User: What surface does the binder cover on this target, a scavenger receptor class F member 2-like protein from Saccostrea cucullata?

Target: MSQTAGIKNYFVECKNGFYGTDCIQICGFCKIGTFCNKTSGVCPDGCRGNWNNSKCLACKNGFYGTACEFNCGRCSKGTFCNNITGECPKGCQDHWNGSLCQECEFGFYGQECEITCGNCRNGTYCNATNGVCPDGCENHWDGSMCD

Starting minibinder: MTEKEKENKELKEILKLLQKETHKQIQGLFMQIEFLEKHGGGEKSKKLIEKLYKRIDTLKAEYIAAKQLIEKRIKQ

This is the structural model for those sequences.
């Protein structure tokens, strides 16, 4: 009967989402509404989200994480973070710190870590986000940022 | 057979099992989507289909990450 042939034909030609001669390979993250080539695994119209390469199985440069959901930090100019861990292989841009290069070095603050902390009390450093000195200012400085 | 060759053989078997199980789960989810598209309707069915696609994407992402780690181990 054709009923069993229908199910058999469905699996003989790879189902959507699978590719390769045995249909065991799993398609990558093709654009929504498209499927990968059932022989090659190539996404004909490119990738959705932050996925890259012809099969959409790797993160775009500048992204990392299991689903490519995180932005790389400020890695050294001309480099991008590891697509799995987010670590910058050649270190951070100036004034950025941490293994992910997403924190300001002590002594700097602002969205790009571009502003130098003011003169905080006891040689302490300002809050990396807003530049506020937590324990007040060193002698003769005033304001929340002690500049 | 060296210890590295034994380890690589075991890692390749783990990859086969991972791929087979992931394939089975994703295939089952696509079958549920197909059923809902043919027999369902309305907002409840659309939301369930969206949830199933998100589940598929999660399984793909976890599989790709695990596969990459295992393959890196095989190559050193």
């Amino acid at each position: 009967m054709s009923q069993t042939a229908g199910i058999k034909n469905y699996f003989v030609e790879c189902k959507n989402g699978f590719y390769g001669t045995d249909c065991i390979q799993i398609c990558g993250f093709c654009k929504i509404g498209t499927f990968c080539n059932k022989t090659s695994g190539v996404c004909p119209d490119g990738c959705r989200g932050n996925w890259n390469n012809s099969k959409c199985l790797a993160c775009k440069n500048g992204f990392y994480g299991t689903a490519c959901e995180f932005n790389c930090g400020r890695c050294s100019k001309g480099t991008f973070c590891n697509n799995i861990t987010g670590e910058c292989p050649k270190g951070c841009q100036d004034h950025w710190n941490g293994s992910l290069c997403q924190e300001c070095e002590f002594g700097f603050y602002g969205q790009e870590c571009e502003i130098t902390c003011g003169n905080c009390r006891n040689g302490t450093y300002c809050n990396a986000t807003n530049g506020v000195c937590p324990d007040g200012c060193e002698n003769h400085w005033d304001g929340s940022m002690c500049d | 057979m060296t210890e590295k060759e034994k380890e690589n053989k075991e890692l390749k078997e783990i990859l086969k099992l991972l791929q087979k199980e992931t394939h089975k789960q994703i295939q089952g989810l696509f079958m549920q989507i197909e059923f809902l598209e043919k027999h369902g309707g309305g907002e409840k069915s659309k939301k369930l289909i969206e949830k199933l696609y998100k589940r598929i994407d999660t399984l793909k992402a976890e599989y790709i990450a695990a596969k990459q780690l295992i393959e890196k181990r095989i190559k050193q």

Expert: It covers a patch of loops. Binder helix 1 lies against target Phe18, Ile24 and Ile26, and helix 2 crosses target Phe29, Arg48, Leu57, Thr66 and Ile84. All structures and binding effects here are computed, not observed.

User: Binder His23 touches target Phe18 and Ile24 and hydrogen-bonds to the Cys23 backbone, while binder Phe30 meets target Gly17. Is H23Y + F30Y likely to reinforce the interaction?

Expert: Yes, it is predicted to, and this candidate becomes the template, the best design so far. Tyr23 loses the hydrogen bond but keeps its other contacts, and Tyr30 adds target Phe18 and Phe35. Broader aromatic packing may help, though neither mutation is tested alone.

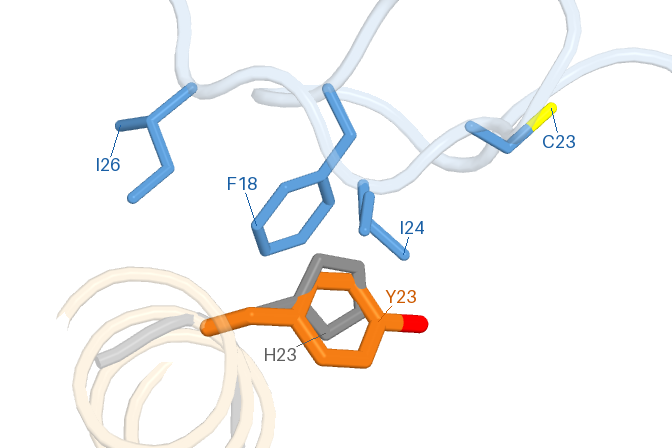
H23Y beside target Phe18, Cys23 and Ile24, with the old side chain gray, the new one orange and the target blue. Here and below, any dashes link polar atoms that lie close in one sampled model; the text counts only contacts that most of the models share.

User: Binder Gln19 touches target Ile24 and hydrogen-bonds to Gln25, Tyr23 rests on target Phe18 and Ile24, and Leu69 on target Ile84. Would Q19H + Y23H + L69E mature affinity?

Expert: No, predicted affinity erodes, so the template stays. Both histidines bond to target backbone, but the Gln25 bond disappears, as does binder Gln68's bond to the target Leu57 backbone. Glu69 leaves target Ile84, plausibly because a charge suits that nonpolar spot poorly.

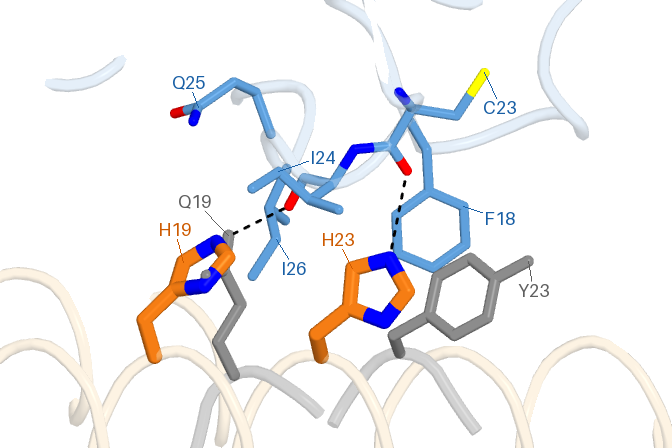
Y23H and Q19H near target Phe18, Cys23, Ile24 and Gln25.

User: Binder Glu62 only grazes target Thr66. Is the E62D variant predicted to be the better binder?

Expert: No, it is predicted comparable and is not kept. The shorter acid also just grazes Thr66, suggesting a peripheral position.

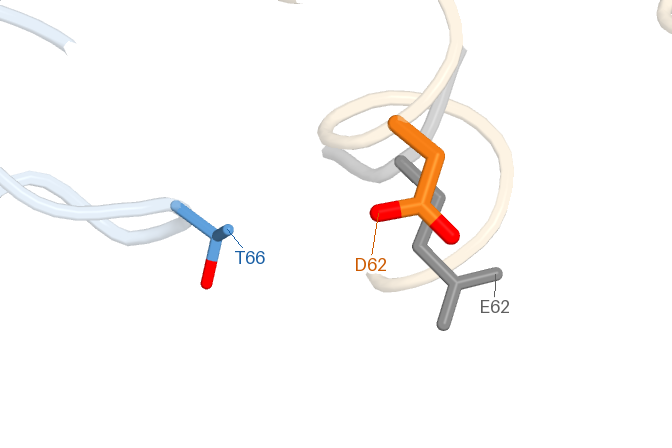
E62D next to target Thr66.

User: Binder Tyr30 contacts target Gly17, Phe18 and Phe35, and Asp57 lies against target Phe29 and forms a salt bridge with Arg48. True or false: Y30W + D57F would favor binding.

Expert: False; it is predicted to disfavor binding strongly and is dropped. The binder cannot be placed reliably, so its new contacts are unknown. Phenylalanine cannot form the salt bridge, a plausible cause, but tryptophan's bulk could also contribute.

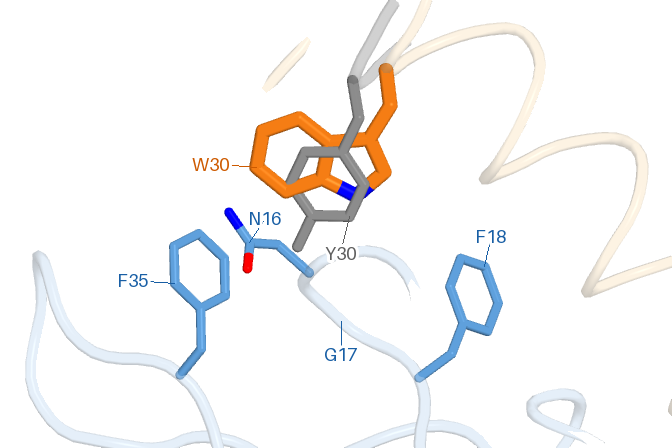
Y30W with target Gly17, Phe18 and Phe35.

User: Binder Ala65 brushes target Thr66 and Ile84. Is A65Y likely to strengthen the interaction?

Expert: No, predicted binding is left much as it is, and so is the template. Tyr65 settles against target Ile84, apparently too little to matter here.

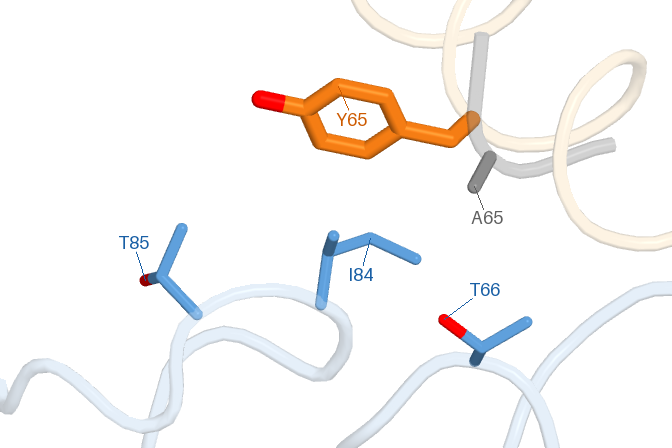
A65Y near target Thr66, Ile84 and Thr85.

User: Binder Gln19 engages target Ile24 and Gln25, Gln68 bonds to the target Leu57 backbone, and Lys72 skims target Asn82. Would Q19N + Q68N + K72Q be affinity-maturing?

Expert: Yes, predicted affinity matures, making this the template. Asn19 keeps its contacts and adds a hydrogen bond to the target Ile24 backbone, Asn68 retains the Leu57 bond, and Gln72 bonds to target Asn82. These amides may fit the loops' polar groups better, but the credit cannot be divided.

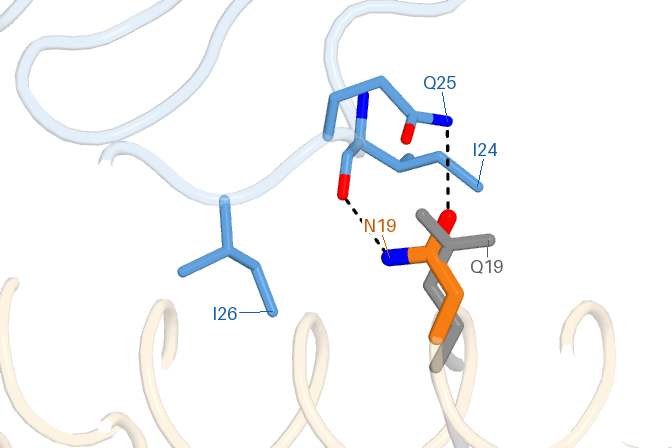
Q19N beside target Ile24, Gln25 and Ile26.

User: Binder Asp57 touches target Phe29 and pairs with Arg48. Binder Lys60, also near that arginine, lies along target Ile26 and Phe29 and bonds to the Gly28 backbone. Is D57E + K60R predicted to bind better?

Expert: No, it is predicted far worse and is discarded. Glu57 keeps the salt bridge but leaves Phe29, and Arg60 bonds to the target Cys27 backbone instead. Helix 1 also loses contacts with target Ile24, Phe18 and Phe35. The charges are unchanged, so the larger side chains probably shift the binder.

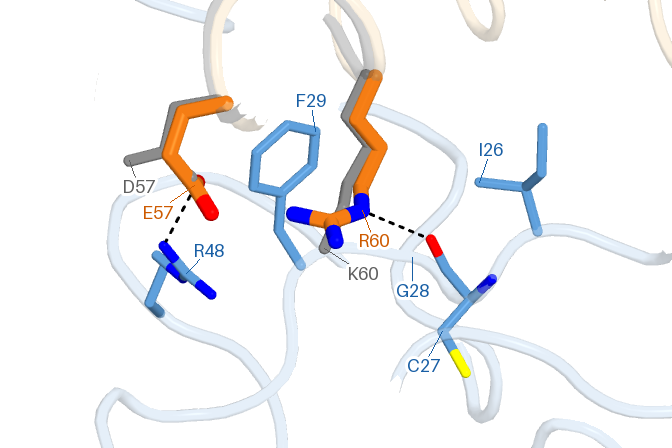
K60R and D57E among target Cys27, Gly28, Phe29 and Arg48.

User: Binder Tyr30 now rests on target Phe18 and Phe35. True or false: Y30W alone would favor binding.

Expert: False; predicted binding is essentially unaffected, and tyrosine stays. Trp30 reaches the same phenylalanines. That points to D57F in the earlier collapse, although the template has since changed.

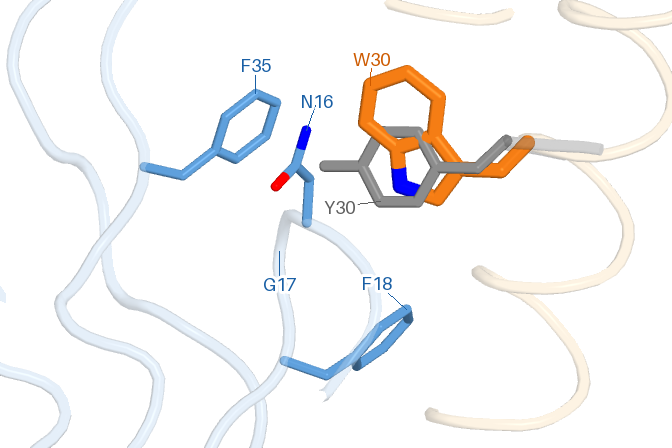
Y30W beside target Phe18 and Phe35.

User: Besides Tyr30 on those rings, binder Tyr63 touches target Ile26, and Ala65 touches target Thr66. Is Y30R + Y63W + A65L likely to reinforce the interaction?

Expert: No, predicted binding hardly moves, so the template stands. Arg30 keeps target Phe18 but loses Phe35, and binder Asn19 stops packing against target Ile24. Trp63 adds target Leu57 and Leu65 adds target Ile84, so gains and losses may cancel.

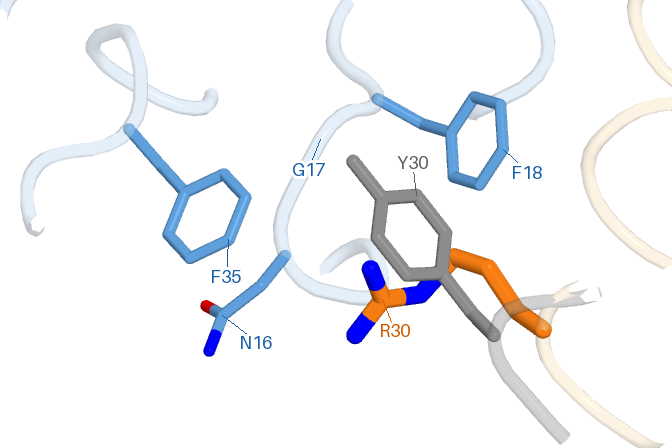
Y30R near target Phe18 and Phe35.

User: With binder Ala65 against target Thr66, would A65Y mature affinity on this template?

Expert: Yes, predicted affinity rises, and the mutation is carried forward. Tyr65 spans target Gly65, Thr66 and Ile84, and binder Gln72 gains contact with Ile84. The same mutation was neutral earlier, so the intervening changes, perhaps nearby Asn68 and Gln72, seem to let the ring sit more fully.

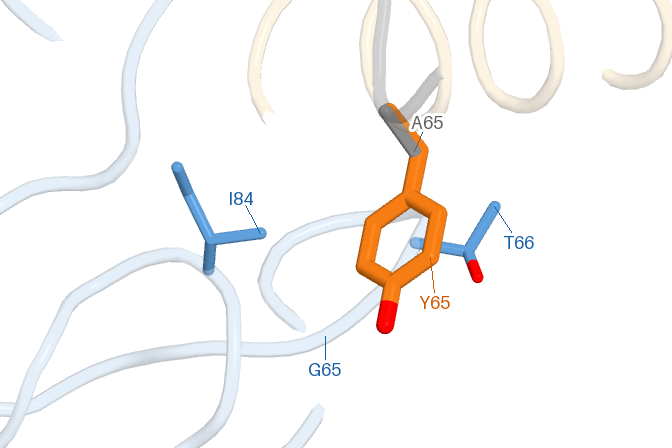
A65Y with target Gly65, Thr66 and Ile84.

User: Binder Lys54 has no lasting target contact, and Ala61 touches target Phe29 and Thr66. Is K54T + A61Q predicted to be the better binder?

Expert: No, it is predicted comparable and is set aside. Thr54 makes no contact either. Gln61 extends to target Ala67, and binder Lys60 gains a bond to the target Cys27 backbone, with no evident benefit.

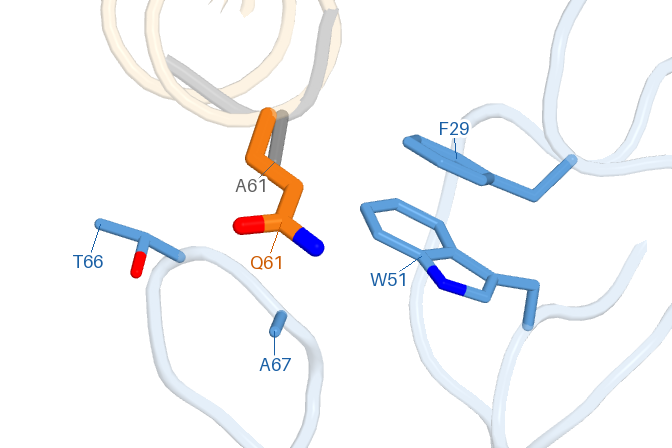
A61Q among target Phe29, Thr66 and Ala67.

User: Binder Lys20 and Glu62 graze target Ile24 and Thr66, respectively, while Tyr65 covers target Gly65, Thr66 and Ile84. True or false: K20L + E62F + Y65V would favor binding.

Expert: False; it is predicted to disfavor binding, and the template holds. Leu20 stays marginal and Phe62 makes no stable contact. Val65 misses target Gly65, binder Asn68 and Gln72 leave target Ile84, and Ala61 leaves target Phe29. Losing the ring may loosen helix 2.

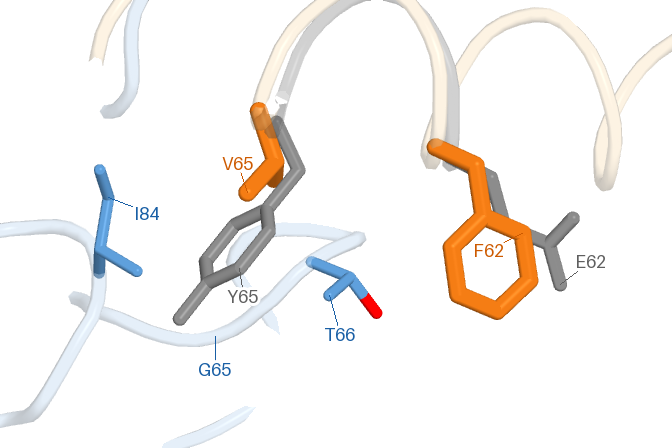
Y65V and E62F near target Gly65, Thr66 and Ile84.

User: Binder Tyr23 touches target Phe18 and Ile24, Gln27 touches target Phe18, and Tyr65 spans the same patch as before. Is Y23V + Q27Y + Y65T likely to reinforce the interaction?

Expert: No, it is predicted to undermine it and is not adopted. Val23 adds target Ile26, and Tyr27 adds target Ala5 and Lys15. However, Thr65 merely brushes target Thr66, and binder Asn19 loses its Ile24 packing and Gln25 bond. Removing either tyrosine could outweigh the added contacts.

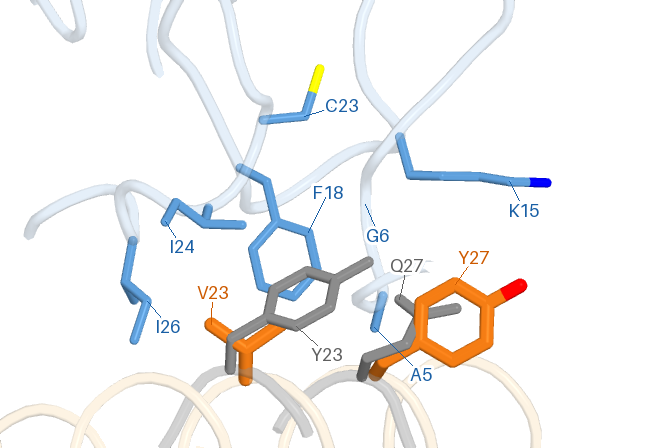
Y23V and Q27Y with target Ala5, Lys15, Phe18, Ile24 and Ile26.

User: Binder Asn68 bonds to the target Leu57 backbone and touches Ile84. Would N68F be affinity-maturing?

Expert: No, predicted affinity falls, so asparagine stays. Phe68 still touches Ile84, but its ring cannot make the hydrogen bond. Binder Ala61, Tyr65 and Leu69 also lose contacts, suggesting that the missing bond or added bulk unsettles helix 2.

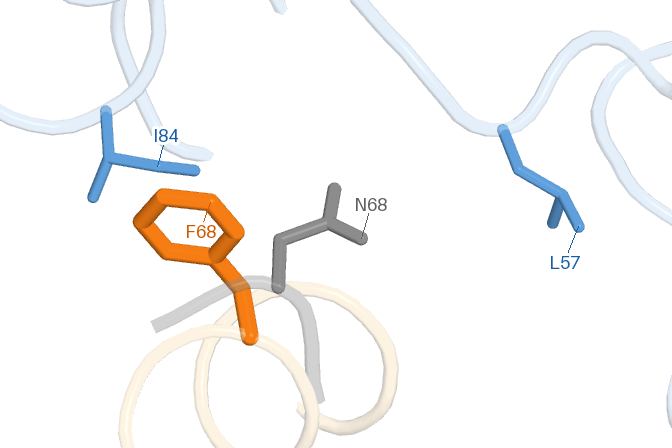
N68F beside target Leu57 and Ile84.

User: Binder Ile26 sits against the target's Phe18 and Ile26. Is I26L predicted to bind better?

Expert: No, it is predicted similar, and the template is unchanged. Leu26 keeps the same partners, while binder Gln27 leaves target Phe18 and Lys60 bonds to the target Cys27 backbone. Either aliphatic shape seems to fit.

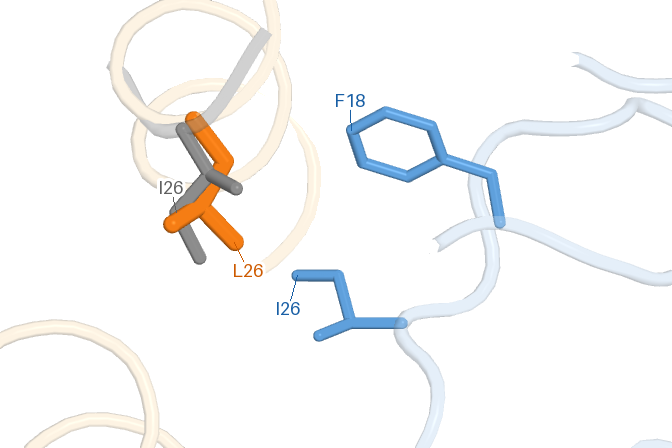
I26L with target Phe18 and Ile26.

User: Binder Ile26 has those same neighbors, Met31 has no persistent target contact, and Ala61 meets target Phe29 and Thr66. True or false: I26L + M31E + A61Q would favor binding.

Expert: False; predicted binding stays about level, and the candidate is not kept. Leu26 preserves its contacts, Glu31 stays off the target, and Gln61 again reaches target Ala67. These positions appear tolerant of such changes.

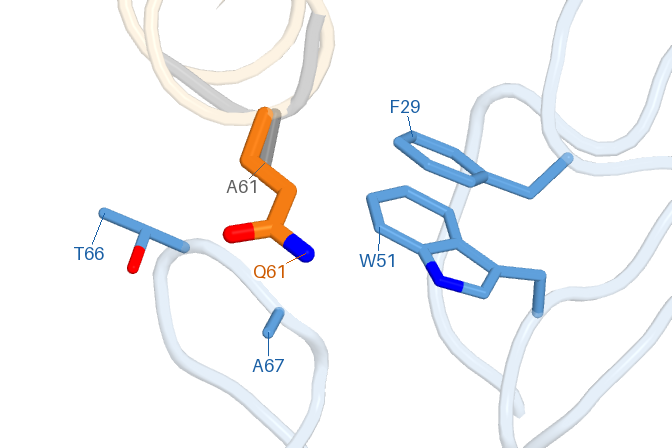
A61Q near target Phe29, Trp51, Thr66 and Ala67.

User: Which design comes out best overall?

Expert: The template carrying Q19N + H23Y + F30Y + A65Y + Q68N + K72Q. It is predicted to bind far better than the start, with a confidently modelled interface.

Final sequence: MTEKEKENKELKEILKLLNKETYKQIQGLYMQIEFLEKHGGGEKSKKLIEKLYKRIDTLKAEYIYAKNLIEQRIKQ

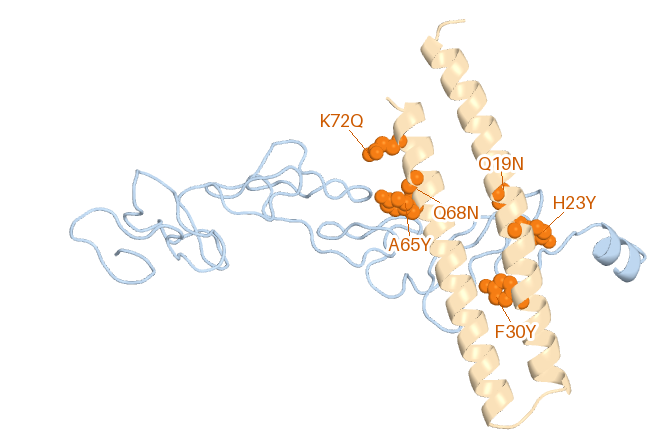
The final complex, with the target pale blue, the binder pale orange and side chains that differ from the start as orange spheres.

User: What does this target want from a binder?

Expert: On helix 1, the predictions favor aromatic and aliphatic cover for target Phe18, Ile24, Ile26 and Phe35: tyrosine at binder position 23, isoleucine or leucine at 26, and tyrosine or tryptophan at 30. Binder Asn19 supplies hydrogen bonds to target Ile24 and Gln25.

On helix 2, they favor keeping binder Asp57 paired with target Arg48, and Lys60 along target Phe29 and the Gly28 backbone. Binder Ile64, never varied, lies against target Phe29, Trp51 and Leu57. Binder Tyr65, Asn68, Leu69 and Gln72 gather around target Ile84, with the small amide at 68 also bonding to the target Leu57 backbone.

The predictions argue against enlarging binder positions 57 and 60 together or putting phenylalanine at 68. Less certainly, since other mutations came with them, they also disfavor phenylalanine at 57, valine or threonine at 65, and an acid at 69.